# Side-chain swaps in a minibinder against an archaeal DUF91 protein

An exposed strand edge poses a mixed chemical problem: its backbone offers hydrogen bonds in a fixed geometry, while the side chains around it range from oily to charged. The site on this target, a DUF91 domain-containing protein from Archaea, combines such an edge with a neighbouring helix. The binder is a 64-residue minibinder. All structures and changes in binding described here come from computation, not from experiment.

Target sequence: MIKAKLIKHDRYVKELVSLIRPNYDSISTHIFLSNNKRVIGEIDIVAEKNGKIDVFEVKCSYRIYKARQQLRKIKKYLDKPINNFFFYCGSANLLHLINI

Starting binder: MRRVRLTKRELVQFMFFLRRKGVTDVIFYLRDAERYVDTEDLSDEEFRRLLREFKEELRRRRRR

This is the structural model for those sequences.
Amino acid sequence: MIKAKLIKHDRYVKELVSLIRPNYDSISTHIFLSNNKRVIGEIDIVAEKNGKIDVFEVKCSYRIYKARQQLRKIKKYLDKPINNFFFYCGSANLLHLINI
Amino acid sequence: MRRVRLTKRELVQFMFFLRRKGVTDVIFYLRDAERYVDTEDLSDEEFRRLLREFKEELRRRRRR
Repeated sequence: MIKAKLIKHDRYVKELVSLIRPNYDSISTHIFLSNNKRVIGEIDIVAEKNGKIDVFEVKCSYRIYKARQQLRKIKKYLDKPINNFFFYCGSANLLHLINI
Repeated sequence: MRRVRLTKRELVQFMFFLRRKGVTDVIFYLRDAERYVDTEDLSDEEFRRLLREFKEELRRRRRR
């Protein structure tokens, strides 16, 4: 159960990366978010174009409020400015450009 | 909810185009058979205009 959900989540991450890759100079996945040298979370996808970064939160289901919460946390604690915030719902094949 | 005749890759490009035009809080449905864009910030007329402008931009890039 938990293992299958993690596999599905990682599959959705890979699918999204393949789709967005032509638009970016570099893409990193599973990047740790830290606060005072303590890991407080993980960023599913960080993508960079021309020195600007975009962040993508991936969920298997449409849990938009939890996705917004995670993206606000990333905005608050990542020490780099973020250009765009996205939520991807893999089961719905839905990509949401979110105003954070 | 507005149906668009764009490939998944083109729809992702349209998403960035809309962001450059200042449109935010937009949902893009990337299903294999049908693709949709949903936003409350654009009238149907404005959406059609922006989509037309985007398609013209795509055509210019492809002719090279």

The binder's first strand and the following loop run along target residues Asn93 to Leu97, while its first helix reaches target Leu19, Asn23, Tyr24 and Phe86. Each mutant is made from, and compared with, the best design so far, called the incumbent. Swaps are always in the binder.

## The paired strand and its neighbours

The first mutant has glutamate in place of Arg31, a loop residue that grazes target Ala92 and Asn93. Predicted binding is essentially unchanged. Glutamate is just as peripheral, which probably explains why reversing the charge matters little.

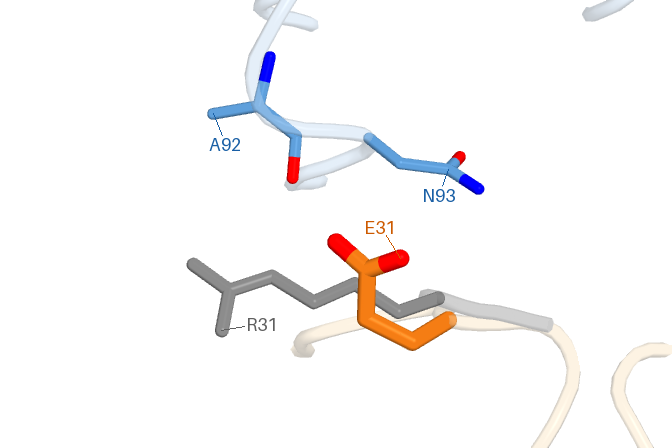
Glutamate in place of Arg31 near target Ala92 and Asn93, with the old side chain gray, the new one orange and target residues blue. Each close-up shows one of several predicted models, with close polar atoms joined by dashes; the text goes by what most predictions agree on, which may be fewer bonds.

Methionine in place of Tyr29 alters a strand residue that rests on target Leu94. The modelled interaction holds level, and the starting design remains the incumbent. Methionine covers the same leucine, so a ring appears unnecessary here.

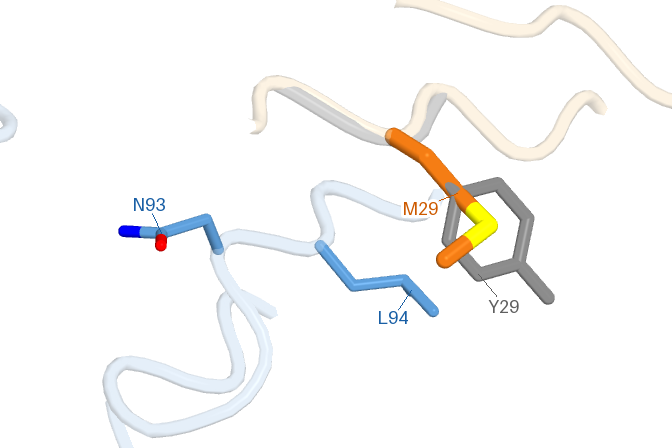
Methionine in place of Tyr29, beside target Asn93 and Leu94.

The next mutant has alanine in place of Met15, which lies against target Phe86 and Leu95, and glutamate in place of Asp25, which forms a salt bridge with target Arg68 and a backbone hydrogen bond with Leu97. It is predicted to bind more tightly and becomes the incumbent. Ala15 makes little contact, whereas Glu25 keeps the salt bridge, reaches target Ile98 and Asn99, and hydrogen-bonds to the latter's backbone. The longer acid is a plausible source of the gain, although the swaps are not separated.

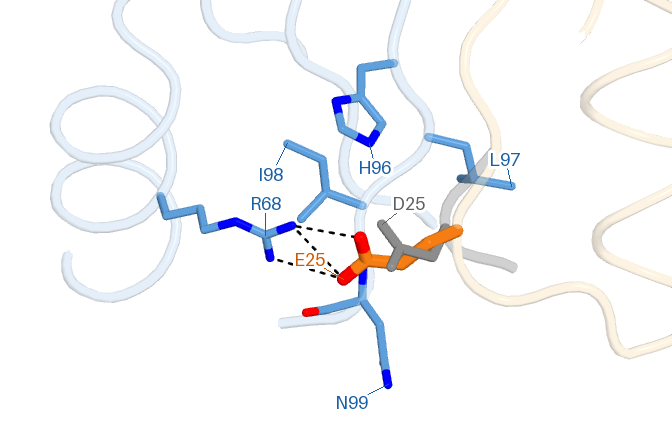
Glutamate in place of Asp25, with target Arg68 and His96 to Asn99.

Methionine in place of Glu25, the partner of target Arg68, comes with threonine in place of Phe28, which pairs with and covers target Leu95. The modelled interaction gets far weaker. No reliable bound arrangement emerges; either the lost charge or the reduced hydrophobic cover could be responsible.

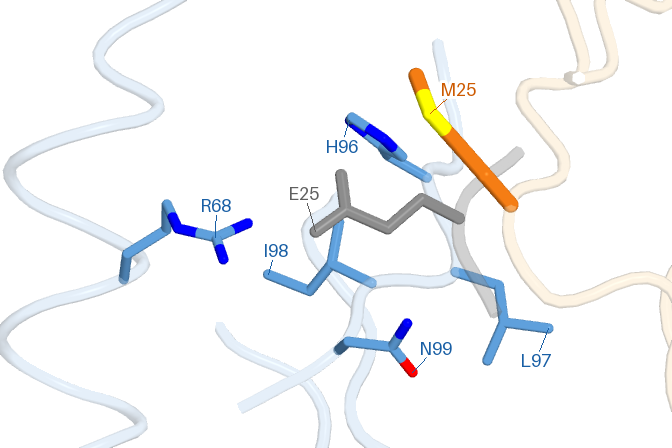
Methionine in place of Glu25, with target Arg68, Ile98 and Asn99.

## The helix face and the strand's flanks

Alanine in place of Phe16 removes a ring lying against target Asn23, Tyr24 and Phe86, while alanine in place of Val23 trims a loop residue that skims target Leu97. This mutant is predicted to bind much more weakly. It cannot be placed with confidence, and the ring's broader contacts make it the likelier loss.

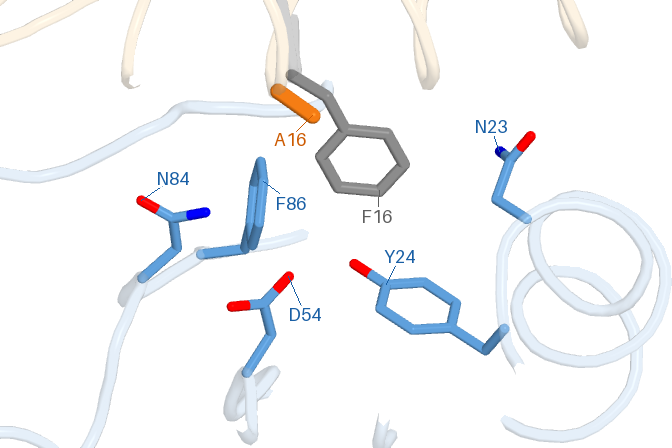
Alanine in place of Phe16, facing target Asn23, Tyr24 and Phe86.

Valine in place of Ala15, which hardly reaches target Leu97, is paired with alanine in place of Ile27, which sits on target Leu94 and His96. Predicted binding stays about the same, and neither swap is kept. Val15 meets target Phe86 and Ala27 retains both neighbours, so the swaps may be individually mild or may offset each other.

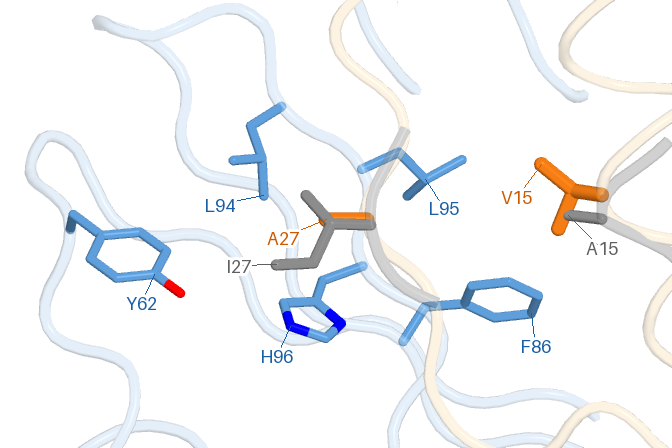
Alanine in place of Ile27 and valine in place of Ala15, with target Phe86, Leu94 and His96.

Another mutant carries aspartate in place of Ala15, near target Leu97, and serine in place of Glu25, which bridges to target Arg68. Much weaker binding is predicted, with no dependable model of the complex. Serine cannot form the salt bridge, and aspartate probably brings a charge into oily surroundings.

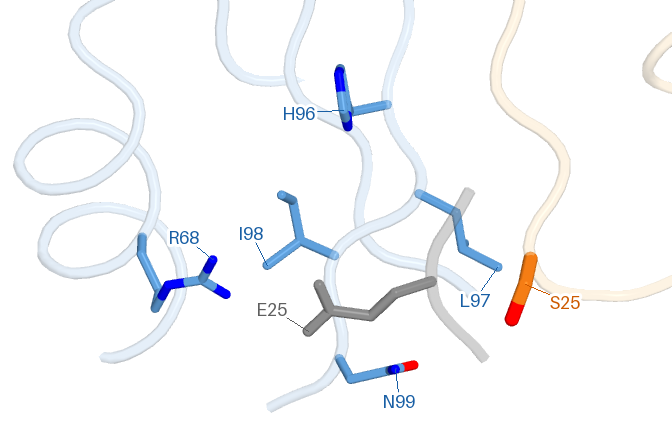
Serine in place of Glu25, with target Arg68 and His96 to Asn99.

Alanine in place of Thr24 and asparagine in place of Leu30 alter the loops flanking the strand, where the old residues contact and make backbone hydrogen bonds with target Asn99 and Asn93, respectively. The modelled interaction weakens sharply. The binder's position becomes uncertain, perhaps because these side chains help hold the strand's ends in register.

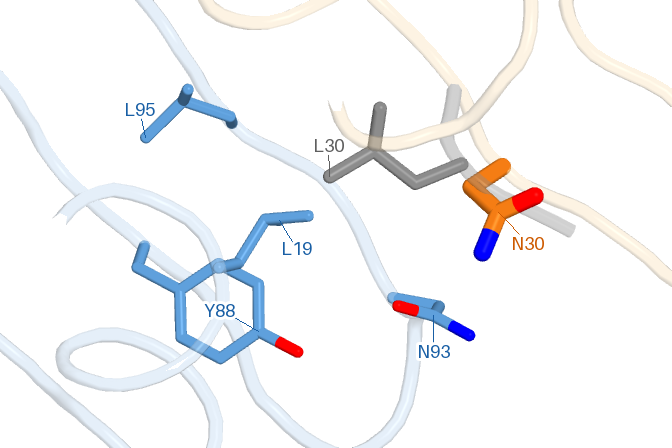
Asparagine in place of Leu30, overlaid on the incumbent's pose near target Leu19, Tyr88 and Asn93.

Leucine in place of Lys8, a helix residue that brushes target Leu19 and Asn93, accompanies arginine in place of Glu25, the acid facing target Arg68. The mutant is predicted to bind far more weakly. No convincing complex forms, and repulsion between the two arginines is a reasonable, though unisolated, explanation.

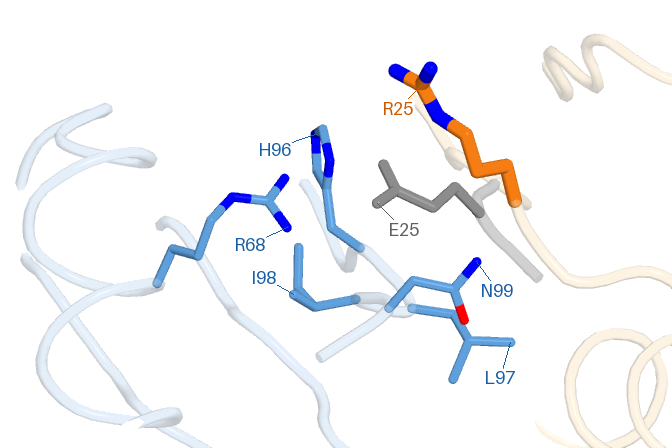
Arginine in place of Glu25, with target Arg68 and His96 to Asn99.

Histidine in place of both Lys8 and Leu30 changes a marginal and a close neighbour of target Asn93. Predicted binding falls steeply. There is no trustworthy structure to inspect, but a polar ring may be a poor substitute for leucine's branched hydrocarbon.

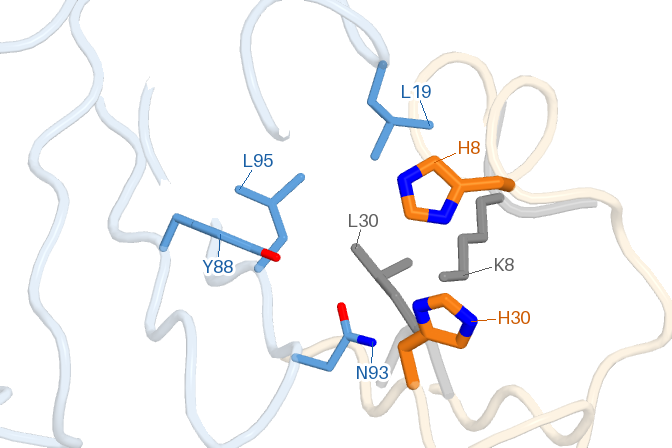
Histidine in place of Leu30 and Lys8, overlaid on the incumbent's pose near target Leu19, Tyr88 and Asn93.

## Packing across the target's sheet and helix

Alanine in place of Arg19 removes a helix side chain that hydrogen-bonds to target Asn84 and leans on Leu97; isoleucine in place of Phe28 changes the cover over target Leu95. The modelled interaction gets far stronger, making this mutant the incumbent. Ala19 makes scant contact, Ile28 preserves the pairing and packing, and binder Glu25 gains hydrogen bonds to target His96 and the Leu97 backbone. Less bulk may let the strand settle better, but neither swap can be credited alone.

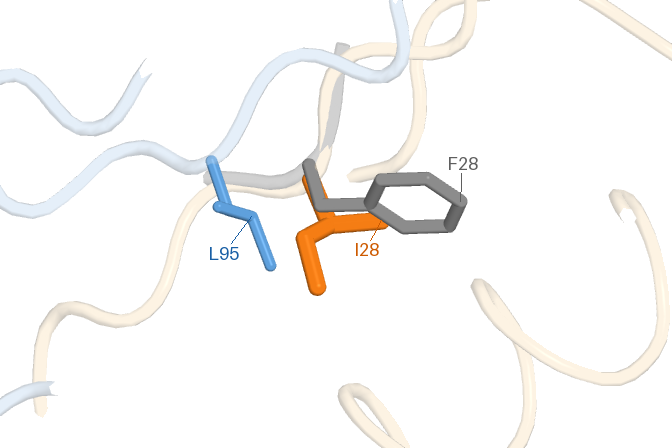
Isoleucine in place of Phe28, against target Leu95.

Glycine in place of Ala19, at the fringe of target Asn84 and Leu97, is combined with valine in place of Leu30, which pairs with target Asn93. This mutant is predicted to bind much more weakly. Val30 keeps the pairing, although binder Lys8 loses its contact with target Leu19. Glycine may loosen the helix, and valine may fit the loop poorly.

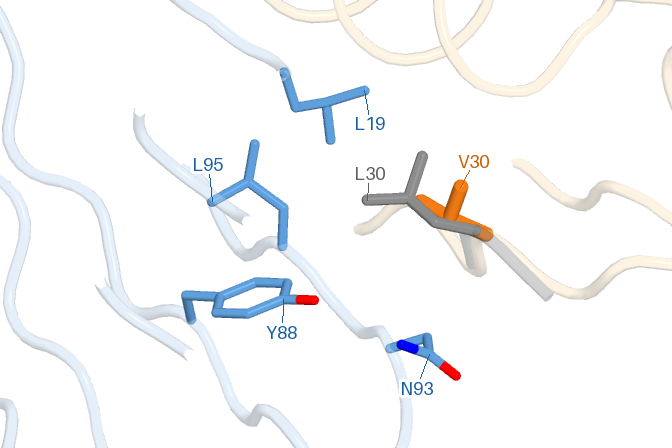
Valine in place of Leu30, with target Leu19, Tyr88, Asn93 and Leu95.

Glutamine in place of Phe16 and histidine in place of Glu25 alter the ring on target Asn23, Tyr24 and Phe86 and the acid on Arg68 and His96. A far weaker interaction is computed. Gln16 hydrogen-bonds to target Asn23 and Tyr24 but leaves Phe86, and His25 finds no lasting partner. The new polar bonds apparently cannot repay those losses.

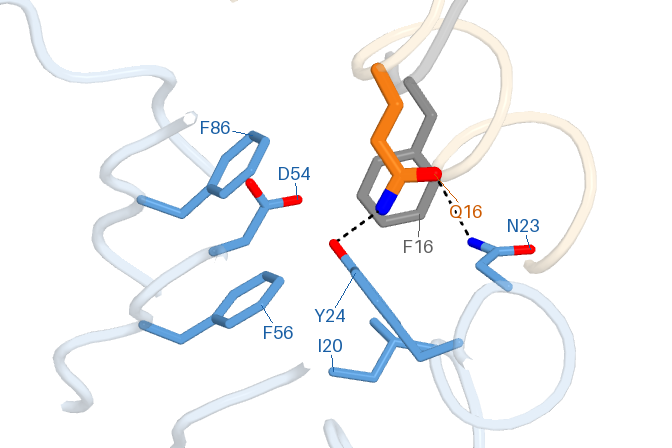
Glutamine in place of Phe16, among target Asn23, Tyr24, Phe56 and Phe86.

Valine in place of both Phe16 and Ile27 shortens the side chains on target Asn23, Tyr24 and Phe86 and on Leu94 and His96, respectively. The modelled interaction becomes much weaker. Val27 keeps its neighbours, but Val16 misses target Phe86, and binder Glu25 loses its salt bridge and its bonds to target His96 and Leu97. Reduced packing may shift the binder enough to disturb an unchanged residue.

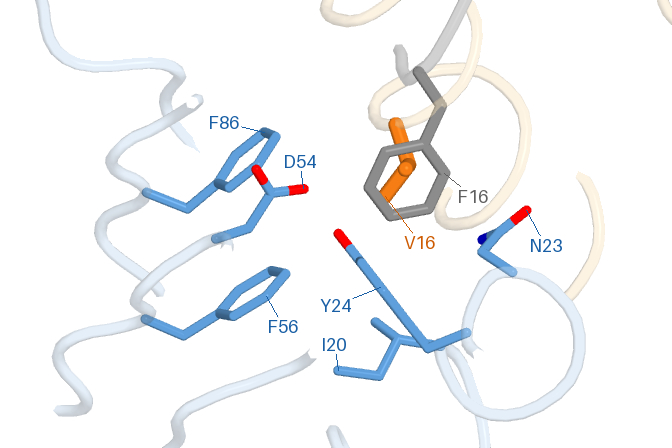
Valine in place of Phe16, among target Asn23, Tyr24 and Phe86.

Valine in place of Leu30, the partner of target Asn93, next appears alone. Predicted binding is far weaker, so this swap suffices for a large loss without Gly19. Valine retains the backbone bond and even touches target Leu19; the contacts do not explain the result.

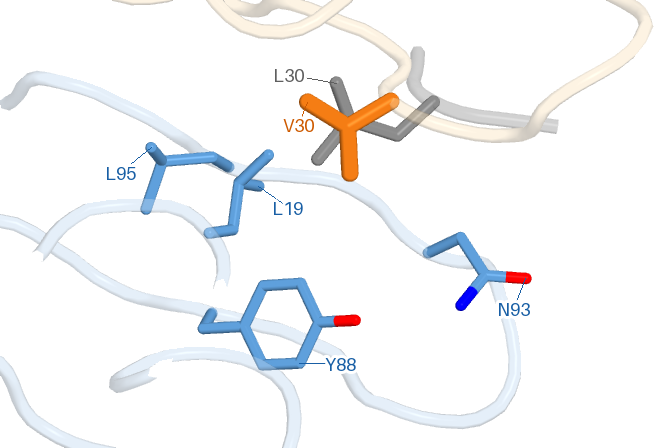
Valine in place of Leu30, beside target Leu19 and Asn93.

Phenylalanine in place of Glu25 exchanges the acid that engages target Arg68 and His96 to Asn99 for a ring. The mutant is expected to bind much more weakly. Phe25 merely rests on target His96, suggesting that hydrophobic bulk cannot replace the salt bridge and hydrogen bonds.

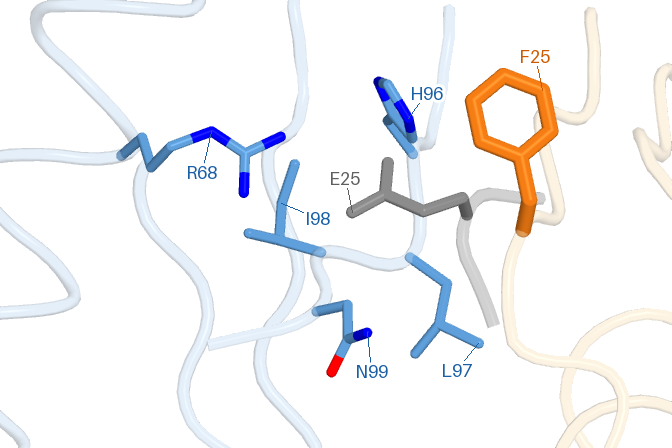
Phenylalanine in place of Glu25, with target Arg68, His96 and Asn99.

## The helix face and the rim

Methionine in place of Phe16, which contacts target Asn23, Tyr24 and Phe86, comes with glutamate in place of Ile27, which covers target Leu94 and His96. Predicted binding scarcely moves, and the incumbent stands. Met16 keeps the first two contacts, while Glu27 retains its packing and hydrogen-bonds to target Tyr62. A long nonpolar chain may largely stand in for the ring, or the new bond may mask a loss.

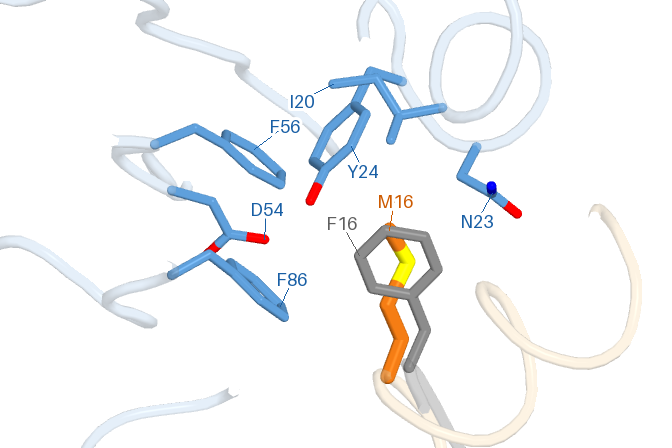
Methionine in place of Phe16, among target Asn23, Tyr24 and Phe86.

Methionine in place of Ala15, which only grazes target Leu97, restores the starting residue. The mutant is predicted to bind more tightly and becomes the incumbent. Met15 spreads over target Phe86, Leu95, His96 and Leu97, probably burying more nonpolar surface. This hints that the earlier gain with Glu25 came despite Ala15, although the background has since changed.

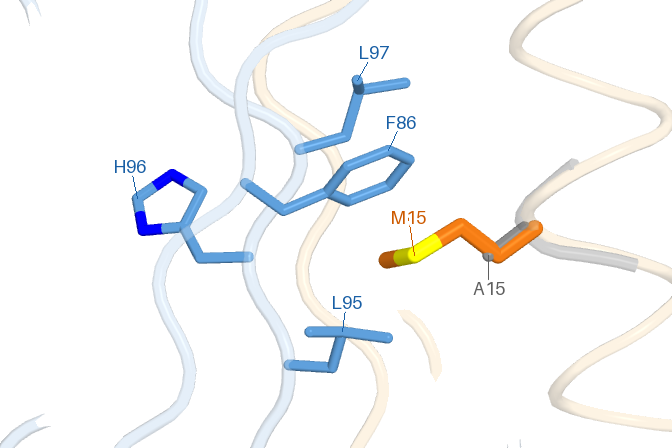
Methionine in place of Ala15, with target Phe86 and Leu95 to Leu97.

Glutamine in place of Arg9, which skims target Ser18, Leu19 and Pro22, is joined by lysine in place of Thr24, which rests on target Asn99. The modelled interaction is about as strong as before, and neither swap is kept. Gln9 bonds to the backbone of target Leu19 and Lys24 stays on Asn99, while binder Glu25 loses its backbone bond to target Leu97. These small changes may cancel.

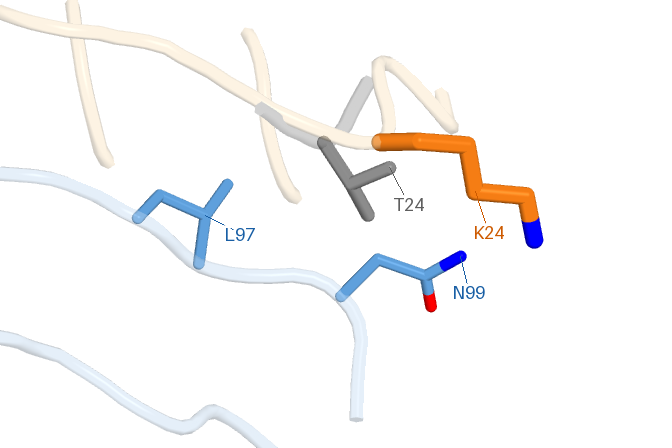
Lysine in place of Thr24, beside target Leu97 and Asn99.

## The whole interface

The best design overall is the mutant with Met15 restored. Relative to the start, it has alanine in place of Arg19, glutamate in place of Asp25 and isoleucine in place of Phe28. It is predicted to bind far more tightly, through a confidently modelled interface.

Final binder: MRRVRLTKRELVQFMFFLARKGVTEVIIYLRDAERYVDTEDLSDEEFRRLLREFKEELRRRRRR

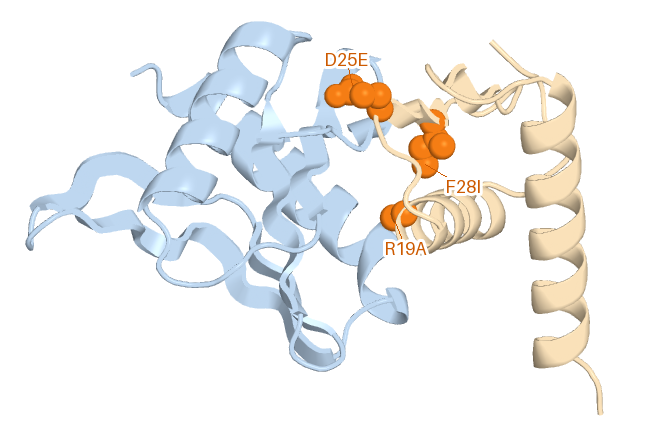
The final complex, with the target pale blue, the binder pale orange and side chains that differ from the start as orange spheres.

The predictions favor a binder whose residues 25 to 30 pair with the target's strand edge, held at one end by Glu25 against target Arg68 and at the other by Leu30 against target Asn93. On the binder's helix, they favor large nonpolar side chains: methionine at 15 over target Phe86 and Leu95, and phenylalanine, or possibly methionine, at 16 beside target Asn23 and Tyr24. Binder Ala19 and Ile28 are favored as a pair, while positions 9, 27, 29 and 31 appear more permissive.

The swaps to avoid, according to the predictions, are those that remove the acid at 25, put a shorter or polar residue at 30, or put a small or polar one at 16. Single swaps support the warnings at 25 and 30, whereas the warning at 16 rests entirely on paired swaps.